Side-chain replacements in a minibinder against a RelA/SpoT domain-containing protein

The starting design is a 63-residue helical minibinder that lays its first two helices against a mostly helical surface of a RelA/SpoT domain-containing protein from Pseudomonadota.

Target sequence: MKISKAVRDAYAHNEERYLRLQDEVTLTLKSRVEESHWFFLGRVKKLESFALKIETGRVDDITAPDDFFGCTIVVPNALALPAAEALVLEHYDFKKRRPSSDTETHKPPHSFVFDDIRMYVTRRDTISGRNGDLTGLPFEVQIKTILQHAWTIATHDLVYKSDAVSWSKERIAFQVKAMLEHAEIAIAEAPNLAASRSVAKQDASTVQLEEVITQVVAFWQADQLPKDVKRLATSVVDLLNTCDLKADSLTAILAAERDRLGSIALNLSPYAFTLQALANSGTAAFEEKFKRRHVRTKVVIHADMEVPQWMKDGHARIRVL

Starting design: SDEEEREFLEAAAGLIRLLFRALEEPTPDSPAIMRRAMALLIEMATNPSTEAMRAAQRFLRSV

In silico complex, binder last:
Amino acid sequence: MKISKAVRDAYAHNEERYLRLQDEVTLTLKSRVEESHWFFLGRVKKLESFALKIETGRVDDITAPDDFFGCTIVVPNALALPAAEALVLEHYDFKKRRPSSDTETHKPPHSFVFDDIRMYVTRRDTISGRNGDLTGLPFEVQIKTILQHAWTIATHDLVYKSDAVSWSKERIAFQVKAMLEHAEIAIAEAPNLAASRSVAKQDASTVQLEEVITQVVAFWQADQLPKDVKRLATSVVDLLNTCDLKADSLTAILAAERDRLGSIALNLSPYAFTLQALANSGTAAFEEKFKRRHVRTKVVIHADMEVPQWMKDGHARIRVL
Amino acid sequence: SDEEEREFLEAAAGLIRLLFRALEEPTPDSPAIMRRAMALLIEMATNPSTEAMRAAQRFLRSV
């Protein structure tokens, strides 16, 4: 590609300032973007890309191009897009946005180019006066989702190849983009979907488990519980079901055993304490319920437990440690 | 780190390339491959993490 002296001189004039701008914007934005667990990418335009843009008449001011430095913020999904825009505007002065608002697009409905956000901003005056010649320099910030950016990476060879006459490859690219747009909508609307009556249904076993988890977390301090509270609660549900008890009985049964002992027996695991509490509860009728013919529940007892004598006397489904 | 972030985005792009291949050269396994690839992409977009990336990488190696 042949590049005129005027274009080379304009590029050289801009490059030094925009490299300093890149360093400054990176220092300002990258740490803030990483605090949110987002991604930051930045680049200064290459000479050939600059020359091509000038040749096509897409540059309004050759001495301060809007996109000589460009960066990209990648957010997880569309829910985070407003927060990313707000971050950019916290640090830089607004110049222009494409699209002008969230409700506008210039793309026809059959187009599959993502309508990513492009913000054109200018560098503010600094209180220190450092790099004062950078004041007012415009630059581009693109804001994309993970799916939008990954699609761009994945399709780079498809877009770059000159054999775009492959109808089947374009058709497949359309199908994949439609799947990603559907996924983006589903992710963004998940809070509304979770509240809808058609999705918010729960079965009785899920409700029971949630109720047991709530009571277990309320009865013990967090450092007294295992890391996997759900597994503990599942085992407690099995004990309650053995006794034909509802989850709302659990706290009263635990409290009665704590009051009988004068304290929570911290030498016992939460499961062992719960078993002991059920075994000593008159409400649970544990001996009668456990001994029924259809019951397959197996339990372990040990010397530190204060359980009724019938459990110590032995049973096929009780193991003594 | 910058390298882990690049790996994350490349893993997501790899899953998207896998969707292209599953549609371009379909096999009896293509529907299962596409369902798993989409599930991994949604997980990466909902809860980006090293775990999500490594699950994607393991799946990409398995196909």
């Amino acid at each position: 590609m042949k590049i005129s002296k005027a274009v080379r001189d304009a590029y050289a004039h801009n490059e030094e300032r925009y490299l300093r701008l890149q360093d400054e914007v990176t220092l300002t934005l990258k740490s803030r973007v990483e605090e949110s667990h987002w991604f930051f990418l930045g680049r200064v335009k290459k000479l050939e890309s600059f020359a091509l843009k000038i040749e096509t008449g897409r540059v309004d001011d050759i001495t301060a191009p809007d996109d000589f430095f460009g960066c990209t913020i990648v957010v997880p999904n569309a829910l985070a897009l407003p927060a990313a825009e707000a971050l950019v505007l916290e640090h830089y002065d607004f110049k222009k946005r494409r699209p002008s608002s969230d409700t506008e697009t210039h793309k026809p409905p059959h187009s599959f180019v993502f309508d990513d956000i492009r913000m054109y901003v200018t560098r503010r005056d600094t209180i220190s006066g450092r790099n004062g010649d950078l004041t007012g320099l415009p630059f581009e910030v693109q804001i994309k989702t993970i799916l939008q950016h990954a699609w761009t990476i994945a399709t780079h060879d498809l877009v770059y190849k000159s054999d775009a006459v492959s109808w089947s490859k374009e058709r497949i690219a359309f199908q994949v983009k439609a799947m990603l747009e559907h996924a983006e909508i589903a992710i963004a609307e998940a809070p509304n979907l979770a509240a809808s009556r058609s999705v918010a249904k729960q079965d009785a076993s899920t409700v029971q488990l949630e109720e047991v988890i709530t009571q277990v977390v309320a009865f013990w301090q967090a450092d007294q519980l295992p890391k996997d509270v759900k597994r503990l609660a599942t085992s407690v549900v099995d004990l309650l079901n053995t006794c034909d008890l509802k989850a709302d009985s659990l706290t009263a049964i635990l409290a009665a055993e704590r009051d009988r002992l004068g304290s929570i027996a911290l030498n016992l695991s939460p499961y062992a304490f719960t078993l002991q509490a059920l075994a000593n509860s008159g409400t649970a009728a544990f001996e009668e319920k456990f001994k029924r013919r259809h019951v397959r529940t197996k339990v372990v007892i040990h010397a530190d437990m204060e359980v009724p004598q019938w459990m110590k006397d032995g049973h096929a489904r009780i193991r003594v440690l | 780190s910058d390298e882990e972030e690049r790996e994350f985005l490349e893993a997501a792009a790899g899953l998207i390339r896998l969707l292209f291949r599953a549609l371009e050269e379909p096999t009896p396994d293509s529907p299962a491959i596409m369902r798993r690839a989409m599930a991994l992409l949604i997980e990466m977009a909902t809860n980006p993490s090293t775990e999500a990336m490594r699950a994607a990488q393991r799946f990409l190696r398995s196909v």

Binder helix 1 runs from target Phe39, beside binder Phe8 and Leu9, past target Ala150 and Ala154, under binder Ile16, to target Ile172. Helix 2 covers target Leu147, Met179, Ala183 and Ile187. All structures and binding changes here are computed, not measured at the bench. Each design is made from the best one so far, called the parent, and compared with it.

1. Mutant A13L has diminished predicted binding. The leucine in helix 1 lies on target Ile153 and Ala154, as the alanine does, but binder Arg17 loses its packing on Ala154. The helices probably sit too close here to take a larger side chain comfortably, and Ala13 stays.

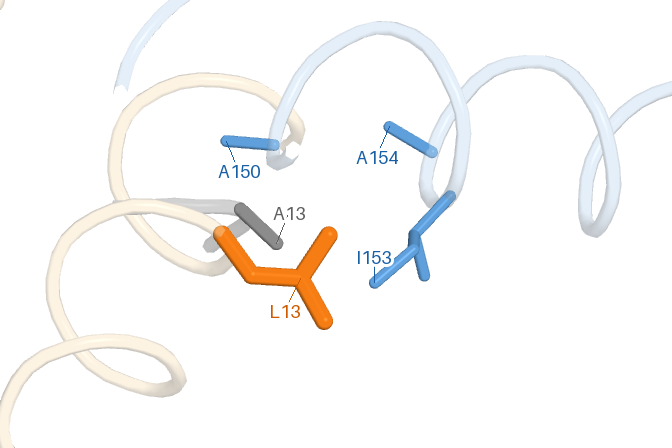
A13L beside target Ala150, Ile153 and Ala154, with the old side chain gray, the new one orange and target residues blue. In every panel, a dashed line is a polar contact in that particular model; the text goes by what most predictions agree on, which may be fewer bonds.

2. The D2Y+F8W variant is predicted to bind the target far worse. In the parent, binder Asp2 forms a salt bridge with target Lys30, and binder Phe8 rests on target Phe39 and Ile146. The variant cannot be placed reliably, so the lost charge, the larger ring or both could be responsible.

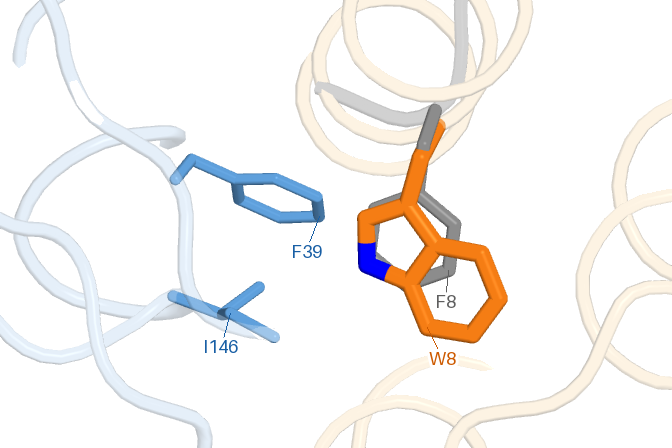
The F8W replacement with target Phe39 and Ile146.

3. With F20I, the binder holds the target more firmly in the model. Binder Phe20 reaches target Ala154, Thr155, Leu158, Ala173 and Val176. Isoleucine keeps Ala173 and Val176 and adds Ile172, while binder Glu24 comes against target Lys169. The smaller, branched side chain may let this end of helix 1 settle toward those residues. This design becomes the parent.

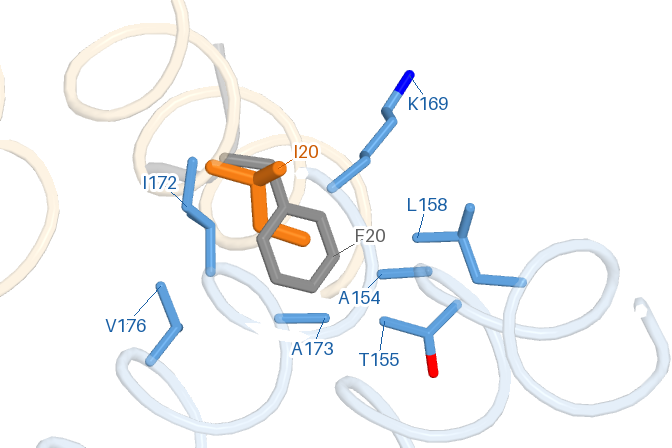
F20I among target Ala154, Leu158, Lys169, Ile172, Ala173 and Val176.

4. With L41Y present, the binder's hold is expected to loosen sharply. Leu41, in binder helix 2, meets target Leu147, whereas the tyrosine variant has no dependable bound arrangement. A rigid ring may simply not fit where the two leucines meet.

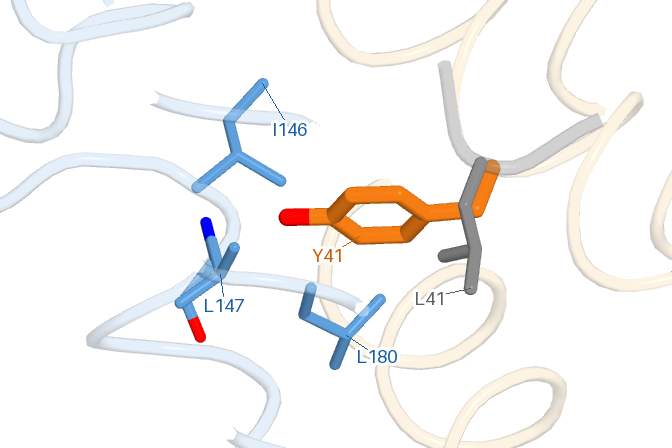
L41Y near target Ile146, Leu147 and Leu180.

5. In terms of predicted binding, F8H+A45H is a large step backward from the parent. Binder Phe8 covers target Phe39 and Ile146, while binder Ala45 touches target Leu147 and makes a backbone hydrogen bond to target Asn77. The variant's placement is uncertain. Histidine makes position 8 more polar and position 45 bulkier, and either could do the damage.

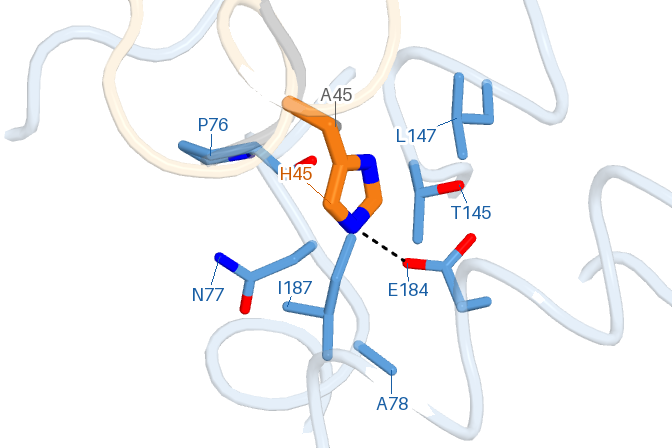
The A45H replacement with target Pro76, Asn77, Leu147 and Ile187.

6. In silico, the I16F variant's affinity declines steeply relative to the parent. Binder Ile16 sits mid-interface among target Ala150, Trp151, Ala154 and Leu180, and with phenylalanine no convincing complex forms. Both side chains are hydrophobic, so size or shape is the likely problem.

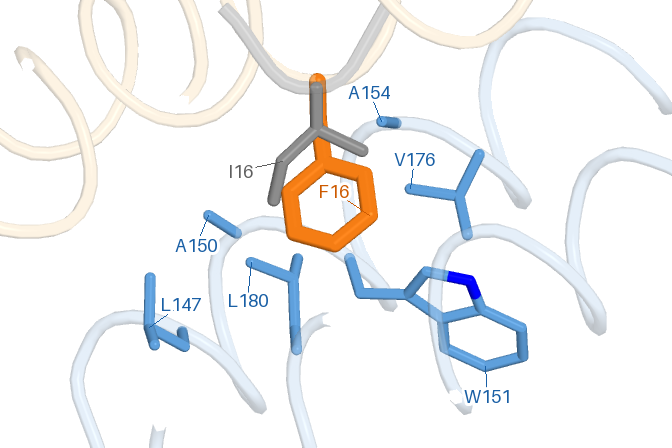
I16F among target Ala150, Trp151, Ala154 and Leu180.

7. Mutant F8W shows greatly diminished binding in the prediction. The phenyl ring's fit on target Phe39 and Ile146 gives way to an ill-defined complex, so tryptophan is harmful even without D2Y. The site seems unable to take the larger indole.

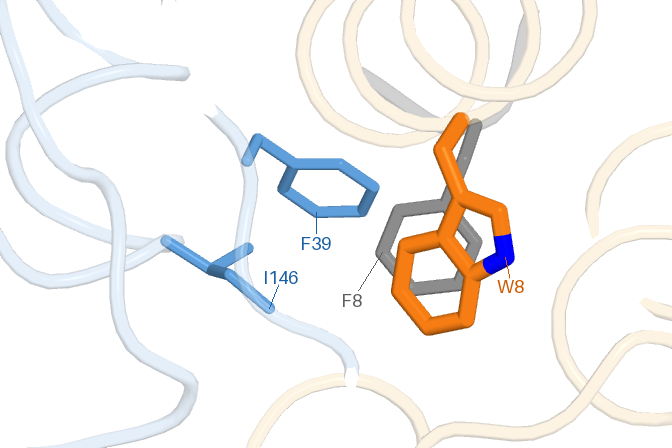
F8W beside target Phe39 and Ile146.

8. The A12V variant is computed to bind the target worse. Binder Ala12 only grazes target Ile146 and Ala150. Valine packs against both, but binder Met38 loses target Leu180. Filling this small gap may prop the neighbouring helix away from the surface.

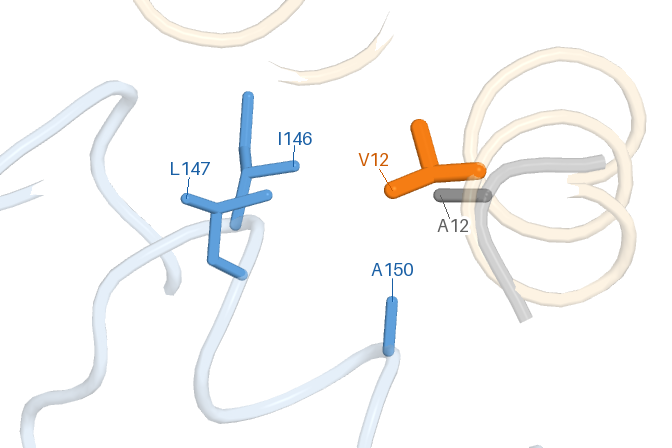
A12V facing target Ile146, Leu147 and Ala150.

9. With L23Q, the modelled binder holds the target more firmly. Leucine and glutamine both lie against target Ile172, so the contacts do not explain the gain. An amide may be better suited to this end of the interface. L23Q joins F20I in the parent.

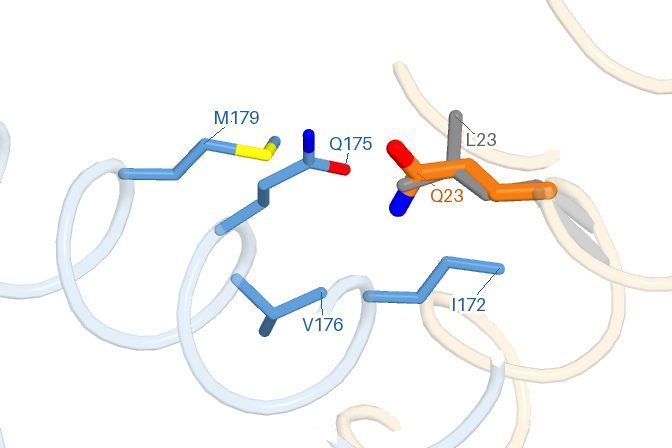
L23Q near target Ile172, Gln175, Val176 and Met179.

10. Once L41F is present, the predicted hold loosens drastically. The parent has binder Leu41 against target Leu147, but this variant cannot be positioned with any certainty. Since phenylalanine fares like tyrosine, the ring is a likelier cause than the hydroxyl.

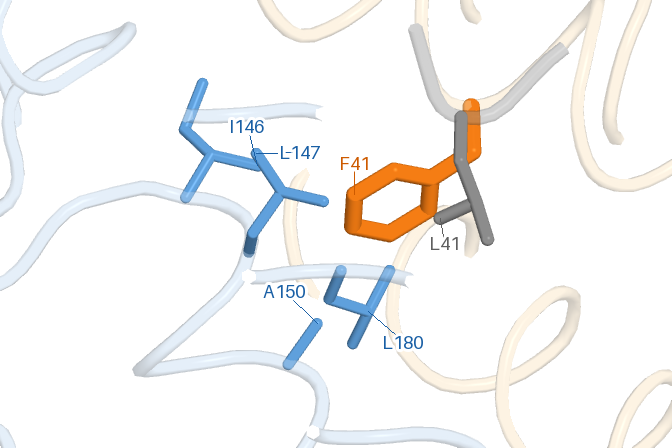
L41F with target Ile146, Leu147, Ala150 and Leu180.

11. For computed binding, R17A is a step backward from the parent. Binder Arg17 hydrogen-bonds to the backbone of target Ile153 and leans on Ala154. Alanine cannot make that bond and scarcely reaches Ala154, which probably accounts for the loss. Farther off, binder Pro48 also leaves target Ile146.

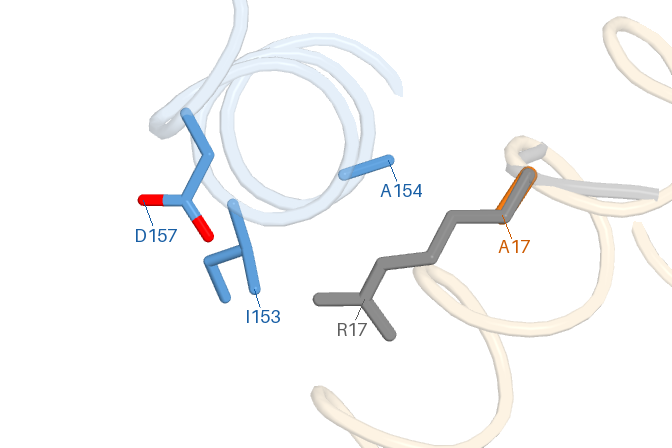
R17A beside target Ile153, Ala154 and Asp157.

12. In silico, the L9F+M53R variant's affinity improves over the parent. Binder Leu9 touches target Phe39 and His149; phenylalanine keeps these and extends to Val74, Ile146 and Ile153. Binder Thr46 also gains target Ile187. Position 53, in binder helix 3, makes no persistent target contact as either residue. The ring's broader packing is the plausible cause, but neither replacement is tested alone, and both are carried forward.

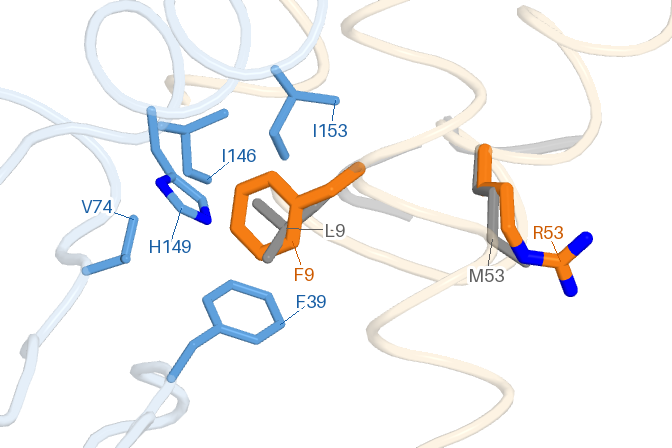
L9F+M53R, with target Phe39, Val74, Ile146, His149 and Ile153.

13. Mutant E5T leaves predicted binding essentially preserved. Threonine rests on target Phe39 just as glutamate does, suggesting that the charge matters little here. The parent keeps Glu5.

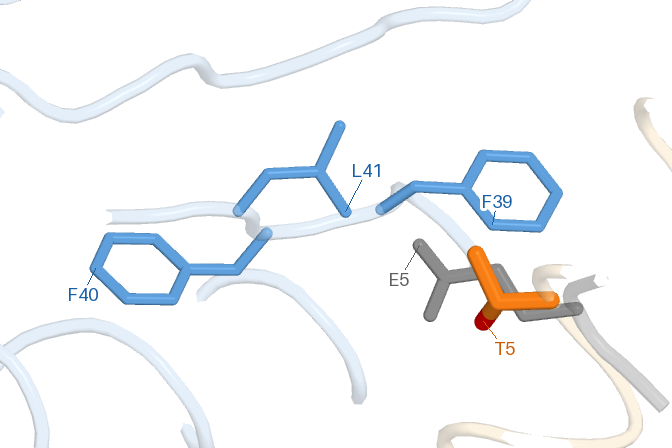
E5T next to target Phe39, Phe40 and Leu41.

14. The A13L+Q23L variant is expected to bind the target far worse. Binder Leu13 adds target Ala150 to Ile153 and Ala154, and binder position 23 stays on target Ile172. However, binder Phe9, Arg17 and Ile20 lose their packing on target Ile153, Ala154 and Ala173, respectively, as though helix 1 were wedged outward. Designs 1 and 9 suggest that both replacements contribute.

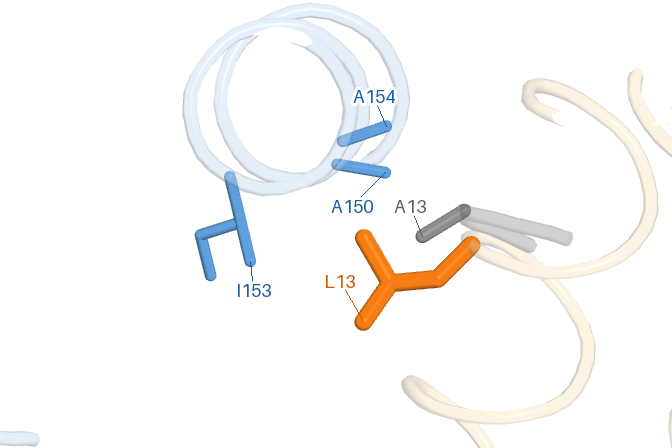
The A13L replacement against target Ala150, Ile153 and Ala154.

15. With E5F, the binder holds the target less firmly in the model. The ring keeps target Phe39 and adds target Leu41 and His149, and binder Phe9 gains target Ala150. These contacts do not explain the decline, a reminder that more packing need not make a better design.

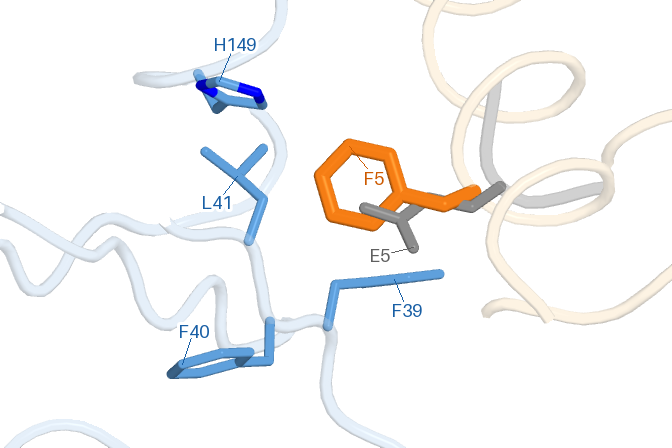
E5F with target Phe39, Phe40, Leu41 and His149.

16. When L19K is present, the binder's hold is predicted to loosen. Lysine still lies on target Val176, and binder Gln23 gains a hydrogen bond to target Gln175, but binder Met34 loses target Met179. A charge beside this nonpolar patch probably costs more than the new bond returns.

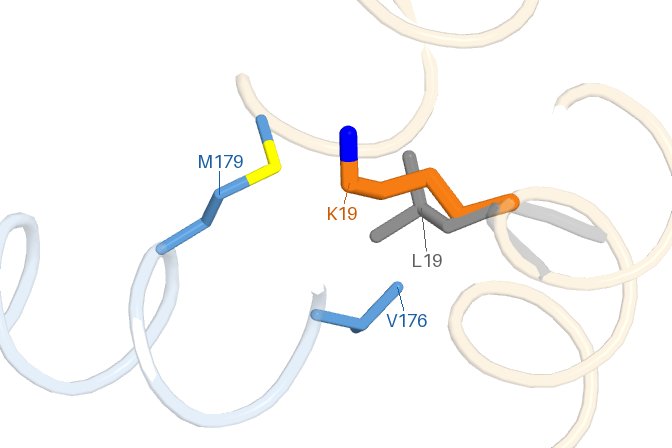
L19K beside target Val176 and Met179.

17. In terms of modelled binding, E5V+A13M is a step backward. Binder position 5 stays on target Phe39, and position 13 on target Ile153 and Ala154, yet binder Phe9 loses Ile153 and binder Ile20 loses target Val176. This resembles the apparent crowding from leucine at position 13, though the valine may share the blame.

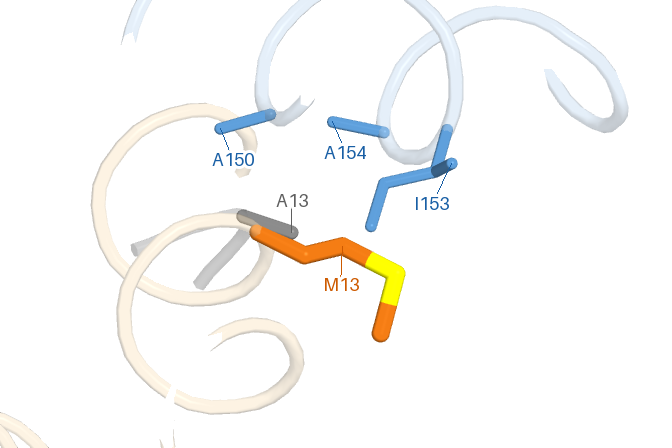
The A13M replacement with target Ala150, Ile153 and Ala154.

The best design overall is design 12, which carries L9F+F20I+L23Q+M53R. Its interface is confidently modelled, and its predicted binding is far better than that of the starting design.

Final design: SDEEEREFFEAAAGLIRLLIRAQEEPTPDSPAIMRRAMALLIEMATNPSTEARRAAQRFLRSV

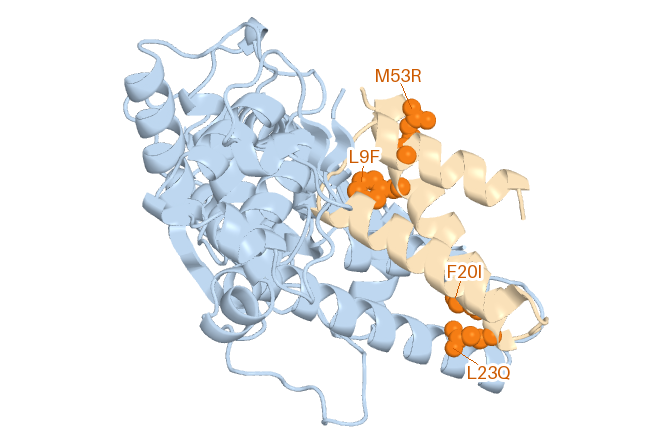
The final complex, with the target pale blue, the binder pale orange and the side chains of L9F+F20I+L23Q+M53R as orange spheres.

The predictions favor a largely hydrophobic face with side chains closely matched to the space available. Phenylalanines at binder positions 8 and 9 suit the patch around target Phe39 and Ile146. The rest of the core prefers aliphatic residues: binder Ile16 by target Trp151, binder Leu19 and Ile20 on target Val176, and binder Leu41 on target Leu147. Binder positions 12 and 13 do best as alanine.

Among the polar residues, the predictions favor glutamine at binder position 23 and arginine at 17, which in the final model bonds to the target backbone and forms a salt bridge with target Asp157. Binder position 5 accepts glutamate or threonine. The replacements to avoid are tryptophan at 8, aromatic rings at 5, 16, 20 and 41, added bulk at 12 and 13, and lysine at 19.